The nanobody covered a patch of ferredoxin--NAD(P)(+) reductase (naphthalene dioxygenase/salicylate 5-hydroxylase ferredoxin-specific) from an unclassified Planctomycetota bacterium, possibly a single domain of that protein. The patch joined a turn near the N-terminus, a proline-bearing loop and the C-terminal strand, mixing nonpolar surface and exposed backbone with charged side chains. All structures and binding effects described here were computed, not measured.

Target sequence: MPKITFEPTGMSYDVAAGTSYLEFCQDNEVPHDFGCTVGSCGTCRCVVAAAPGAVNEISDDERDTVEMATDFDGARLGCQLVIKGDVSIRPVD

Starting nanobody: QVQLVESGGGVVQAGGSLRLSCAASGSTDNIYSTAWYRQAPGNVRRLVAAILSSGRPPNYEDSVRGRFTISRDNAENTVSLQMNSLKPEDTAIYYCNVYYRDLERGRWRESWGQGTQVTVSS

The predicted pose of the binder on its target:
Amino acid sequence: MPKITFEPTGMSYDVAAGTSYLEFCQDNEVPHDFGCTVGSCGTCRCVVAAAPGAVNEISDDERDTVEMATDFDGARLGCQLVIKGDVSIRPVD
Amino acid sequence: QVQLVESGGGVVQAGGSLRLSCAASGSTDNIYSTAWYRQAPGNVRRLVAAILSSGRPPNYEDSVRGRFTISRDNAENTVSLQMNSLKPEDTAIYYCNVYYRDLERGRWRESWGQGTQVTVSS
Repeated sequence: MPKITFEPTGMSYDVAAGTSYLEFCQDNEVPHDFGCTVGSCGTCRCVVAAAPGAVNEISDDERDTVEMATDFDGARLGCQLVIKGDVSIRPVD
Repeated sequence: QVQLVESGGGVVQAGGSLRLSCAASGSTDNIYSTAWYRQAPGNVRRLVAAILSSGRPPNYEDSVRGRFTISRDNAENTVSLQMNSLKPEDTAIYYCNVYYRDLERGRWRESWGQGTQVTVSS
């Protein structure tokens, strides 16, 4: 099963492939900040460490939002993440 | 905001023990978790152990499980890492980290200490 590690706390969770990270955080009370939840505000920005294919591909709209919100290379919006394999996630400023 | 000061590092022979301490000050009522990380030369900083303020069982990296113990002393507002059966591979700079809720900014934030060197000789 895919494993999500939330890096600030070191906690790991086994999830089904195709799990929405937003819903996972809500269900497990993971301390990750969310705002609009539709990919327009950048509040849920994070760095994702994962092998290729472990998360869904970034859309053009998500890329535009994340690039305006942070300079971190390869950042994603947590509210847009769909988990397909093992990942480690760290929210960023 | 939360400020952190690590102490307790040093040089010890393999098989020995050290106890690291992390003293937190400032807005400490909103700390969610305290963790120890370590960084060996030429490597990335990696989680060693984490303890939640809720009192749930601590989380440990596999290589230290059974040898290291993380604990909280609420009276002194400190988190400690007891390191037993030390190996040369444990040599690293050890960093304290807190993850906390910044109520004024309405977001989760991290703070890091300056690090303390642990050297295990054979």

Numbering runs sequentially along each chain, without an antibody scheme, and residues belong to the nanobody unless assigned to the target. Initially, Tyr32, Leu52, Tyr99 and Trp108 lay against the target's turn and loop, and framework Tyr37 supplied hydrogen bonds. Arg101, Arg107 and Glu110 formed salt bridges with the target's Asp33, Asp93 and Arg90, respectively. Each variant was built from the running best and compared with it.

## Variant 1: Y32H

Y32H, in CDR1, was predicted to weaken binding. Tyrosine had rested against the target's Thr9 and Pro31, whereas histidine kept only Pro31. The smaller, more polar ring probably covered this surface less well, and the starting design was retained.

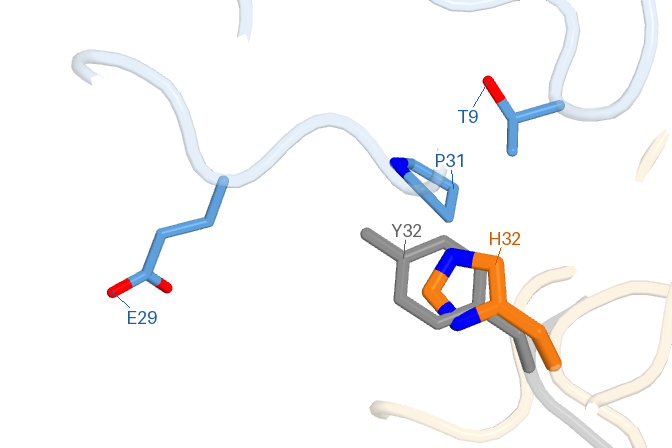
Y32H beside target Thr9, Glu29 and Pro31, with the old side chain gray, the new one orange and target residues blue. Throughout, dashed lines are the polar contacts of just the one model drawn; some don't hold up in repeat predictions, and the text doesn't count them.

## Variant 2: L103E

L103E left predicted binding essentially unchanged. Neither leucine nor glutamate at this CDR3 position made a lasting contact with the target, so the new charge apparently had no partner. The substitution was not kept.

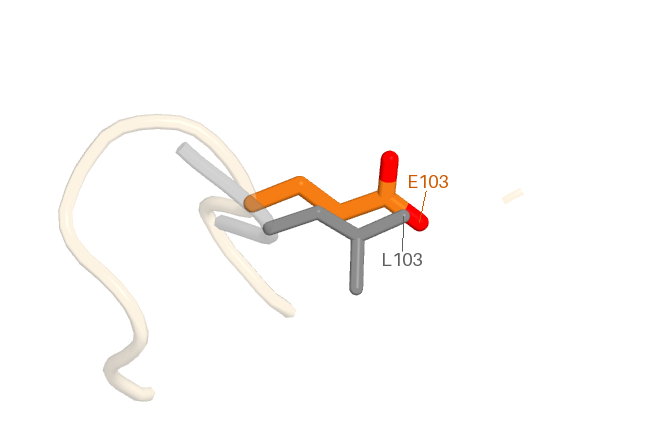
L103E, with no target residue near enough to be drawn.

## Variant 3: Y99L

Y99L, in CDR3, was predicted to strengthen binding and became the running best. Leucine preserved nonpolar contact with the target's Phe6 and Pro31, but gave up Pro8 and the hydrogen bond to the Pro31 backbone.

The benefit may have come from adjustments elsewhere. Ala50 reached target Thr9 as Tyr32 left it, Asn59 met target Gly10, and Tyr37 switched its backbone hydrogen bond from target Glu7 to Pro8. Arg107 also moved away from the like-charged target Arg45.

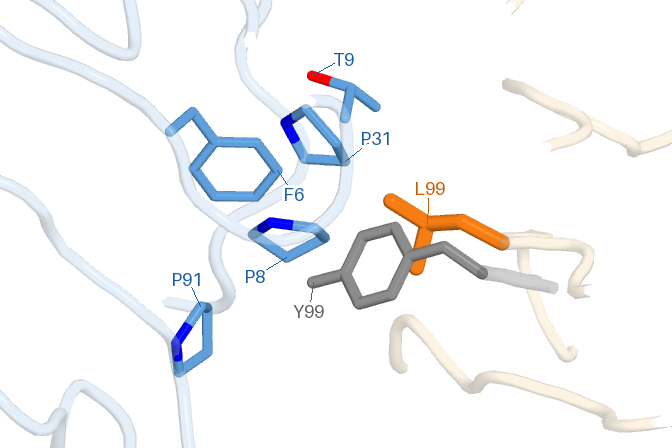
Y99L with target Phe6, Pro8, Thr9, Pro31 and Pro91.

## Variant 4: W108Y

Predicted binding weakened with W108Y, which was discarded. This CDR3 tryptophan had spread across the target's Pro31, His32 and Asp33. Tyrosine preserved the backbone hydrogen bond to Asp33 but lay against Pro31 alone, suggesting that the broad indole ring mattered for covering the loop.

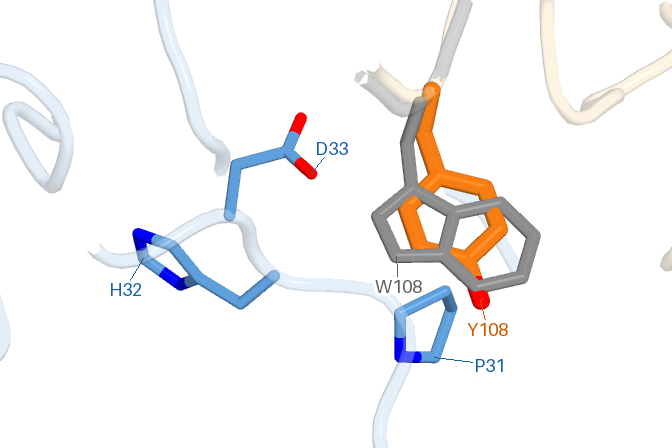
W108Y with target Pro31, His32 and Asp33.

## Variant 5: A35L

A35L, in CDR1, was predicted to weaken binding and was set aside. Alanine had only grazed the target's Pro8, while leucine pressed against Pro8 and Thr9. However, Tyr37 and Asn59 lost their hydrogen bonds to the backbone of those target residues, and Ala50 lost contact with Thr9. In this setting, the added bulk seemed to displace existing interactions.

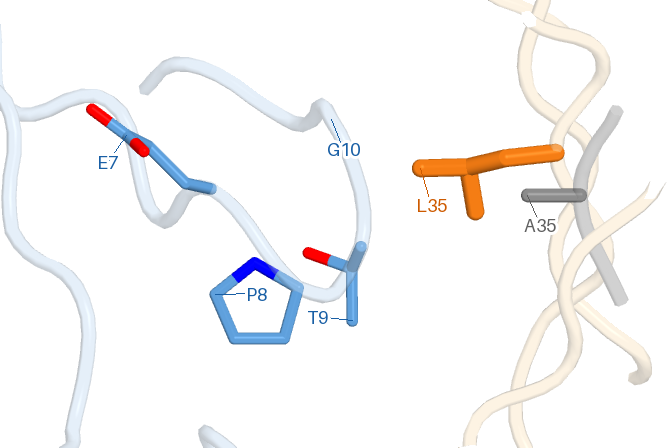
A35L with target Glu7, Pro8, Thr9 and Gly10.

## Variant 6: N59F, R101E, R107K

Together, N59F, R101E and R107K were predicted to weaken binding greatly and were dropped. The variant could not be placed reliably on the target. Asn59, in CDR2, had hydrogen-bonded to the backbone of target Thr9 and Gly10, which a phenylalanine side chain cannot do. R101E reversed the charge that had paired with target Asp33, a residue Arg107 had only brushed. Repulsion was a plausible cause, but no substitution was isolated.

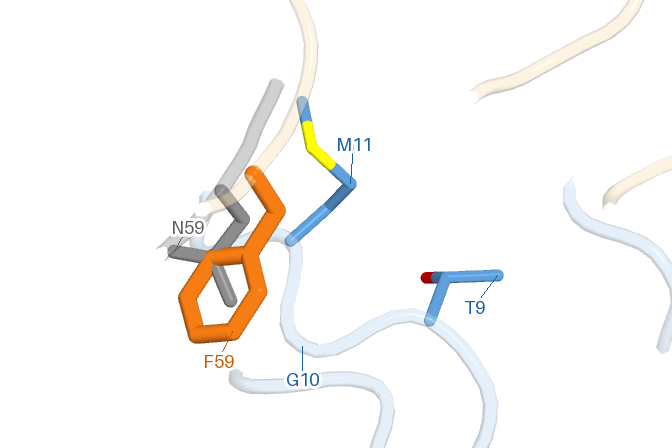
N59F with target Thr9, Gly10 and Met11.

## Variant 7: Y32F, N59D, L99Q

A large predicted weakening followed Y32F, N59D and L99Q, so the running best stood. No dependable complex emerged. Tyr32 lost its hydroxyl, aspartate removed the hydrogen-bond donor of Asn59, and polar glutamine replaced a leucine that had faced the target's Phe6 and Pro31. Any of these could have contributed.

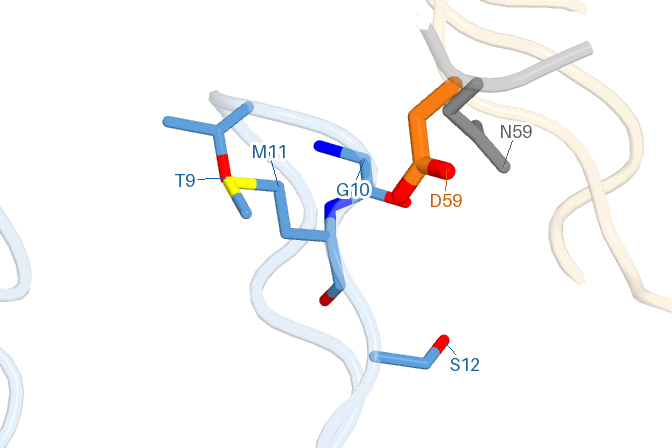
N59D with target Thr9, Gly10, Met11 and Ser12.

## Variant 8: E110N

E110N, in CDR3, was predicted to weaken binding and was not adopted. Glutamate had formed a salt bridge with the target's Arg90, but the shorter, neutral asparagine merely skimmed target Pro8, Pro91 and Asp93. Losing the charge pair probably outweighed the new contacts that Tyr32 and Ser33 made with the turn.

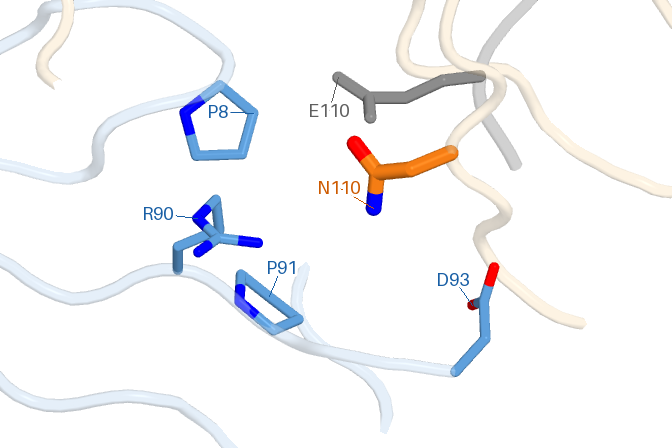
E110N with target Pro8, Arg90, Pro91 and Asp93.

## Variant 9: P58T, N59L, L99Y

The combination of P58T, N59L and L99Y was predicted to strengthen binding and became the running best. In CDR2, Pro58 had hardly reached target Met11, whereas threonine lay against the target's Gly10 and Met11 and hydrogen-bonded to its Thr9 backbone. Leu59 gave up asparagine's hydrogen bonds but stayed against target Gly10.

The restored Tyr99 regained target Pro8 and the hydrogen bond to the Pro31 backbone, while Ser33 bonded to the Pro8 backbone. Since leucine had earlier been preferred at 99, the better residue there may depend on its surroundings, or the CDR2 changes may have carried the gain.

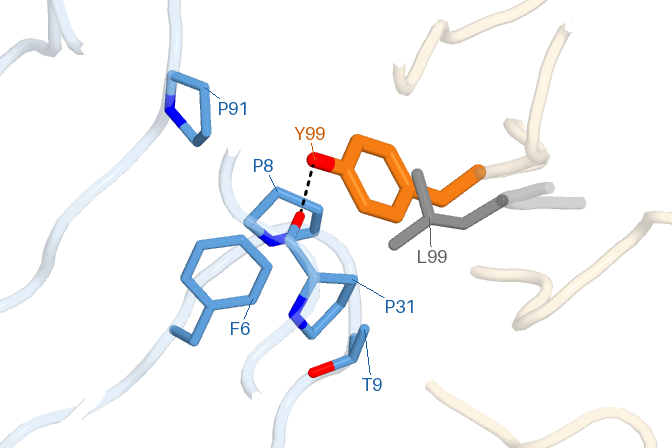
L99Y with target Phe6, Pro8, Thr9, Pro31 and Pro91.

## Variant 10: T58P, L59E, R101Q

T58P, L59E and R101Q were predicted to weaken binding sharply and were rejected. Proline lost all of threonine's contacts with the turn, and neutral Gln101 lost the salt bridge to target Asp33. Glu59 touched the target's Gly10 and Met11, which apparently could not compensate for losses in both CDR2 and CDR3.

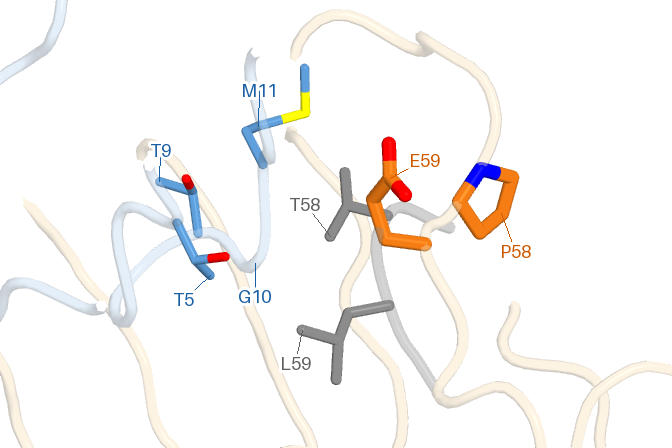
L59E and T58P with target Thr5, Thr9, Gly10 and Met11.

## Variant 11: T58I, L59N, R107Y

With T58I, L59N and R107Y, predicted binding was much weaker, and the running best stayed. Isoleucine, which lacks a hydroxyl, touched the target's Thr9 and Met11 without threonine's hydrogen bond, and Ser33 lost its hold on the turn. Asn59 bonded to the target's Gly10 backbone, and Tyr107 removed a like-charge approach to target Arg45, but these apparent gains were not enough.

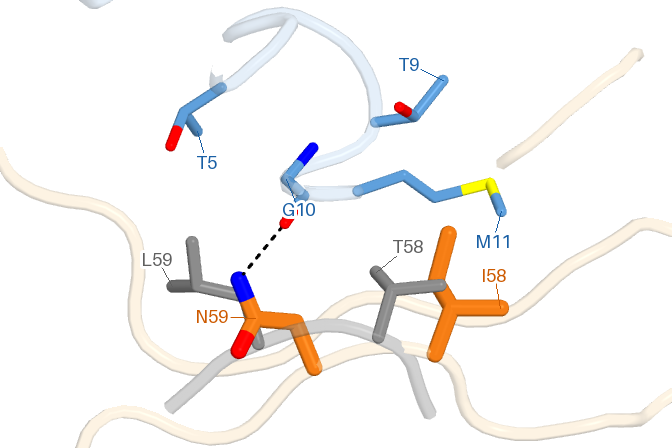
T58I and L59N with target Thr5, Thr9, Gly10 and Met11.

## Variant 12: S33D, R56N, E110D

S33D, R56N and E110D were predicted to weaken binding substantially and were not kept. In CDR1, aspartate lost serine's hydrogen bond to the target's Pro8 backbone. In CDR2, the shorter Asn56 no longer reached target Met11. Asp110 kept the salt bridge to target Arg90 but sat near the negatively charged target Asp93. Each change offered a possible penalty.

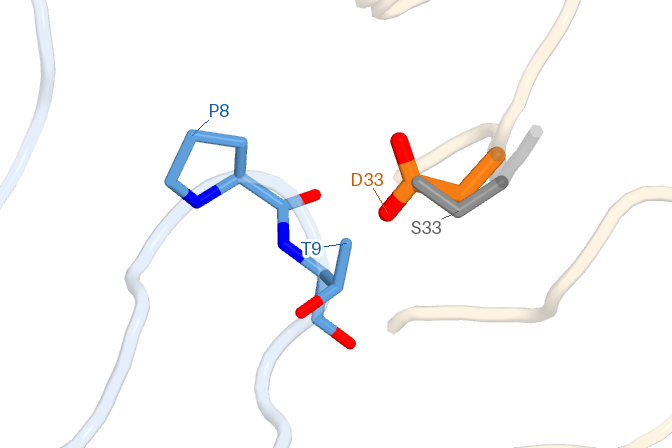
S33D with target Pro8 and Thr9.

## Variant 13: A35L

A35L, now tried on the newer running best, was predicted to weaken binding greatly and was discarded. Alanine had made no stable contact, and leucine only grazed target Glu7. The whole nanobody shifted, separating Tyr32 from target Pro31, Ser33 from target Thr9 and Tyr37 from its hydrogen bond with target Arg90. This background apparently could not accommodate the larger side chain in place.

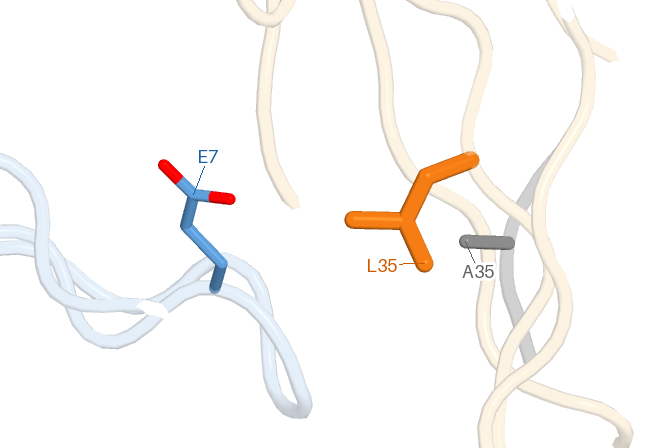
A35L with target Glu7.

## Variant 14: L52W, R56N, L59M

Changing CDR2 through L52W, R56N and L59M produced a large predicted weakening, and the variant was dropped. Leu52 and Arg56 had flanked target Met11, with Leu59 against target Gly10. A bulky tryptophan could have crowded this edge while asparagine fell short of it, but without a trustworthy structure the cause remained uncertain.

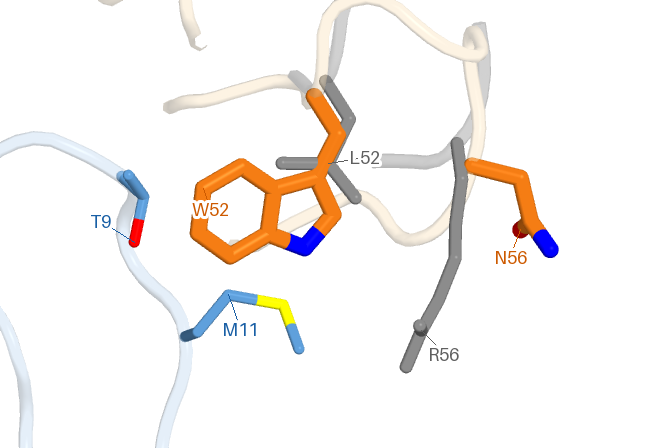
L52W and R56N, laid onto the earlier design's pose, with target Thr9 and Met11.

## Variant 15: Y99V

Y99V was predicted to weaken binding, so tyrosine stayed. Valine touched the target's Pro8 and Pro31 but lost Phe6 and the hydrogen bond to the Pro31 backbone. Leucine had also lacked that bond yet still reached Phe6, which suggested that a side chain long enough to meet this ring mattered more.

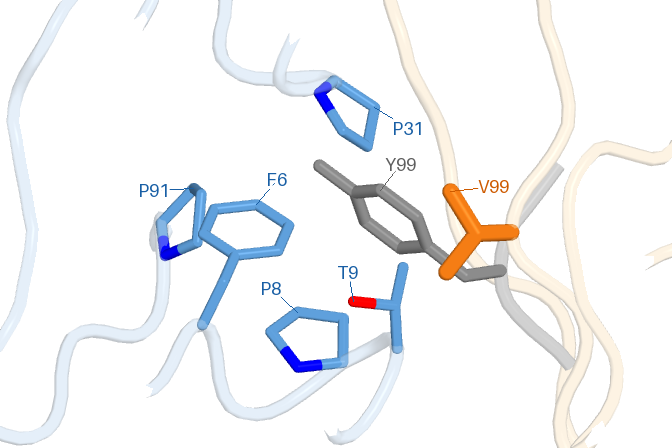
Y99V with target Phe6, Pro8, Thr9, Pro31 and Pro91.

## Variant 16: Y32F, L59H, Y99E

Predicted binding fell steeply with Y32F, L59H and Y99E, and none was carried forward. The variant found no reliable placement. Glutamate introduced a charge where tyrosine had met the target's nonpolar Phe6, Pro8 and Pro31, a likely cost. The effects of removing the Tyr32 hydroxyl and putting histidine beside target Gly10 could not be separated from it.

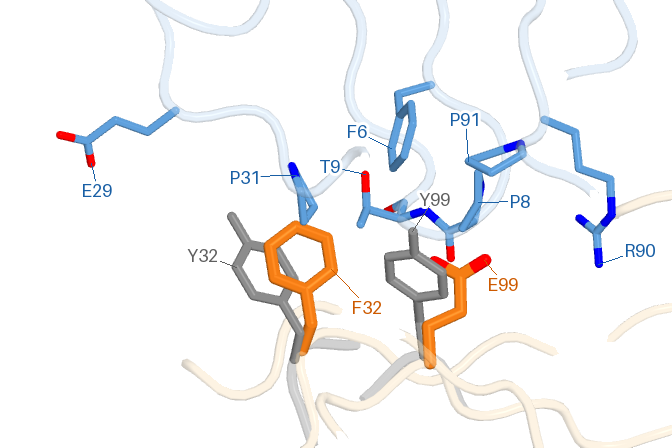
Y32F and Y99E, laid onto the earlier design's pose, with target Phe6, Pro8, Thr9, Glu29, Pro31, Arg90 and Pro91.

## Variant 17: T58N, L59V, G106H

T58N, L59V and G106H were predicted to weaken binding and were set aside. Although asparagine can form hydrogen bonds, Asn58 kept none of threonine's contacts with the turn. Val59 still met target Gly10, and His106 in CDR3, like glycine, only brushed target Asp33. Position 58 was therefore the likeliest source of the loss.

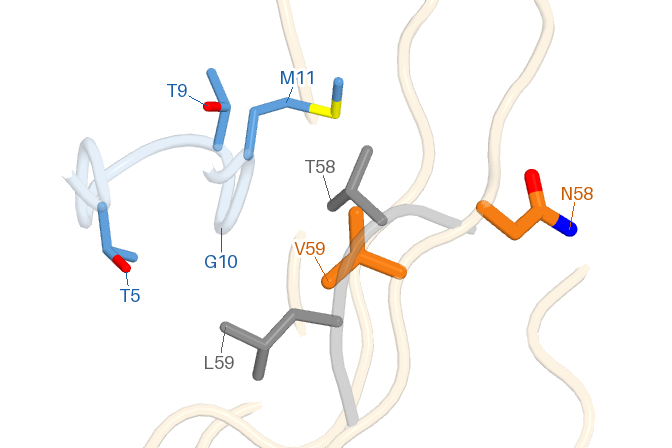
L59V and T58N with target Thr5, Thr9, Gly10 and Met11.

## Variant 18: T58I, L59N, W108Y

Combining T58I, L59N and W108Y weakened predicted binding, leaving the running best in place. Ile58 again lacked the hydrogen bond to the target's Thr9 backbone, and Tyr108 again covered less of the loop. New bonds from Asn59 to the target's Gly10 backbone and from Arg109 to target Asp93 apparently did not make up the difference.

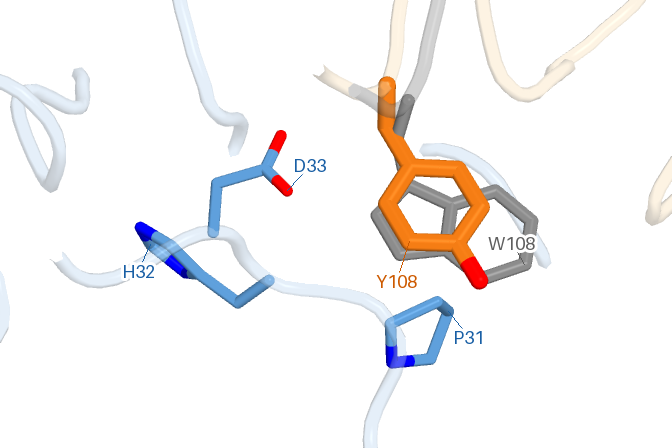
W108Y with target Pro31, His32 and Asp33.

## Variant 19: A35L, S54N, P57V

A35L, S54N and P57V together were predicted to strengthen binding and became the running best. Leu35 now rested against target Pro8, and the interface held apart from Leu52 leaving target Met11. Positions 54 and 57 had no lasting target contact before or after.

Since A35L alone had fared much worse on the same background, one or both CDR2 substitutions evidently changed its effect. Replacing a rigid proline might have let the loop adjust, but the contacts did not reveal a mechanism.

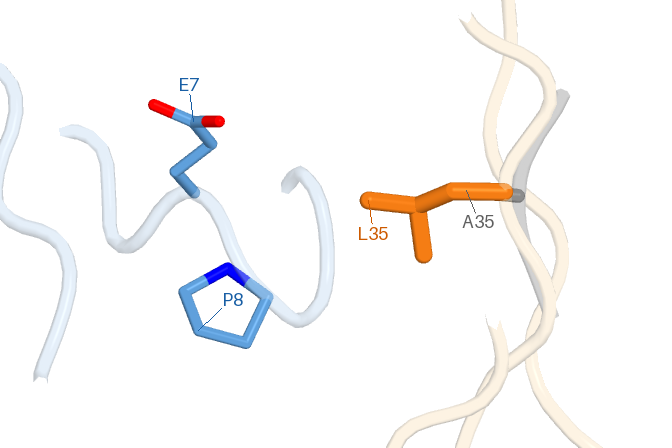
A35L with target Glu7 and Pro8.

## The final design and the target's preferences

Variant 19 was the best overall, with a confidently modelled interface and much stronger predicted binding than the start. It carried A35L, S54N, P57V, P58T and N59L.

Final nanobody: QVQLVESGGGVVQAGGSLRLSCAASGSTDNIYSTLWYRQAPGNVRRLVAAILSNGRVTLYEDSVRGRFTISRDNAENTVSLQMNSLKPEDTAIYYCNVYYRDLERGRWRESWGQGTQVTVSS

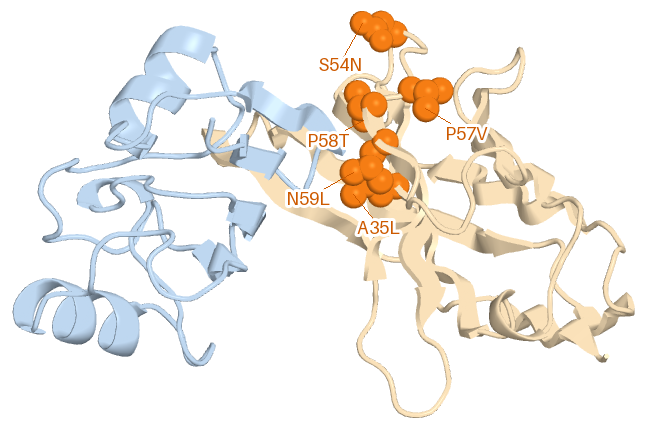
The final complex, with the target pale blue, the nanobody pale orange and side chains that differ from the start as orange spheres.

The predictions favored broad, largely nonpolar cover for the target's Phe6, Pro8 and Pro31 region: tyrosine at 32, tryptophan at 108, and tyrosine or, in one background, leucine at 99. Along the target's turn, they favored the small hydrogen-bonding Ser33 and Thr58, with Leu59 against target Gly10 and Arg56 against target Met11, though support for these came from combined substitutions. Tyr37, never varied, bonded to the target's Glu7 and Arg90. Favored charge pairs joined Glu110 to target Arg90 and, on less direct evidence, Arg101 to target Asp33.

The predictions argued against smaller rings at 32 and 108, short or strongly polar side chains at 99, replacing Thr58 and removing either salt bridge. Leucine at 35 was favored only in the company of S54N and P57V.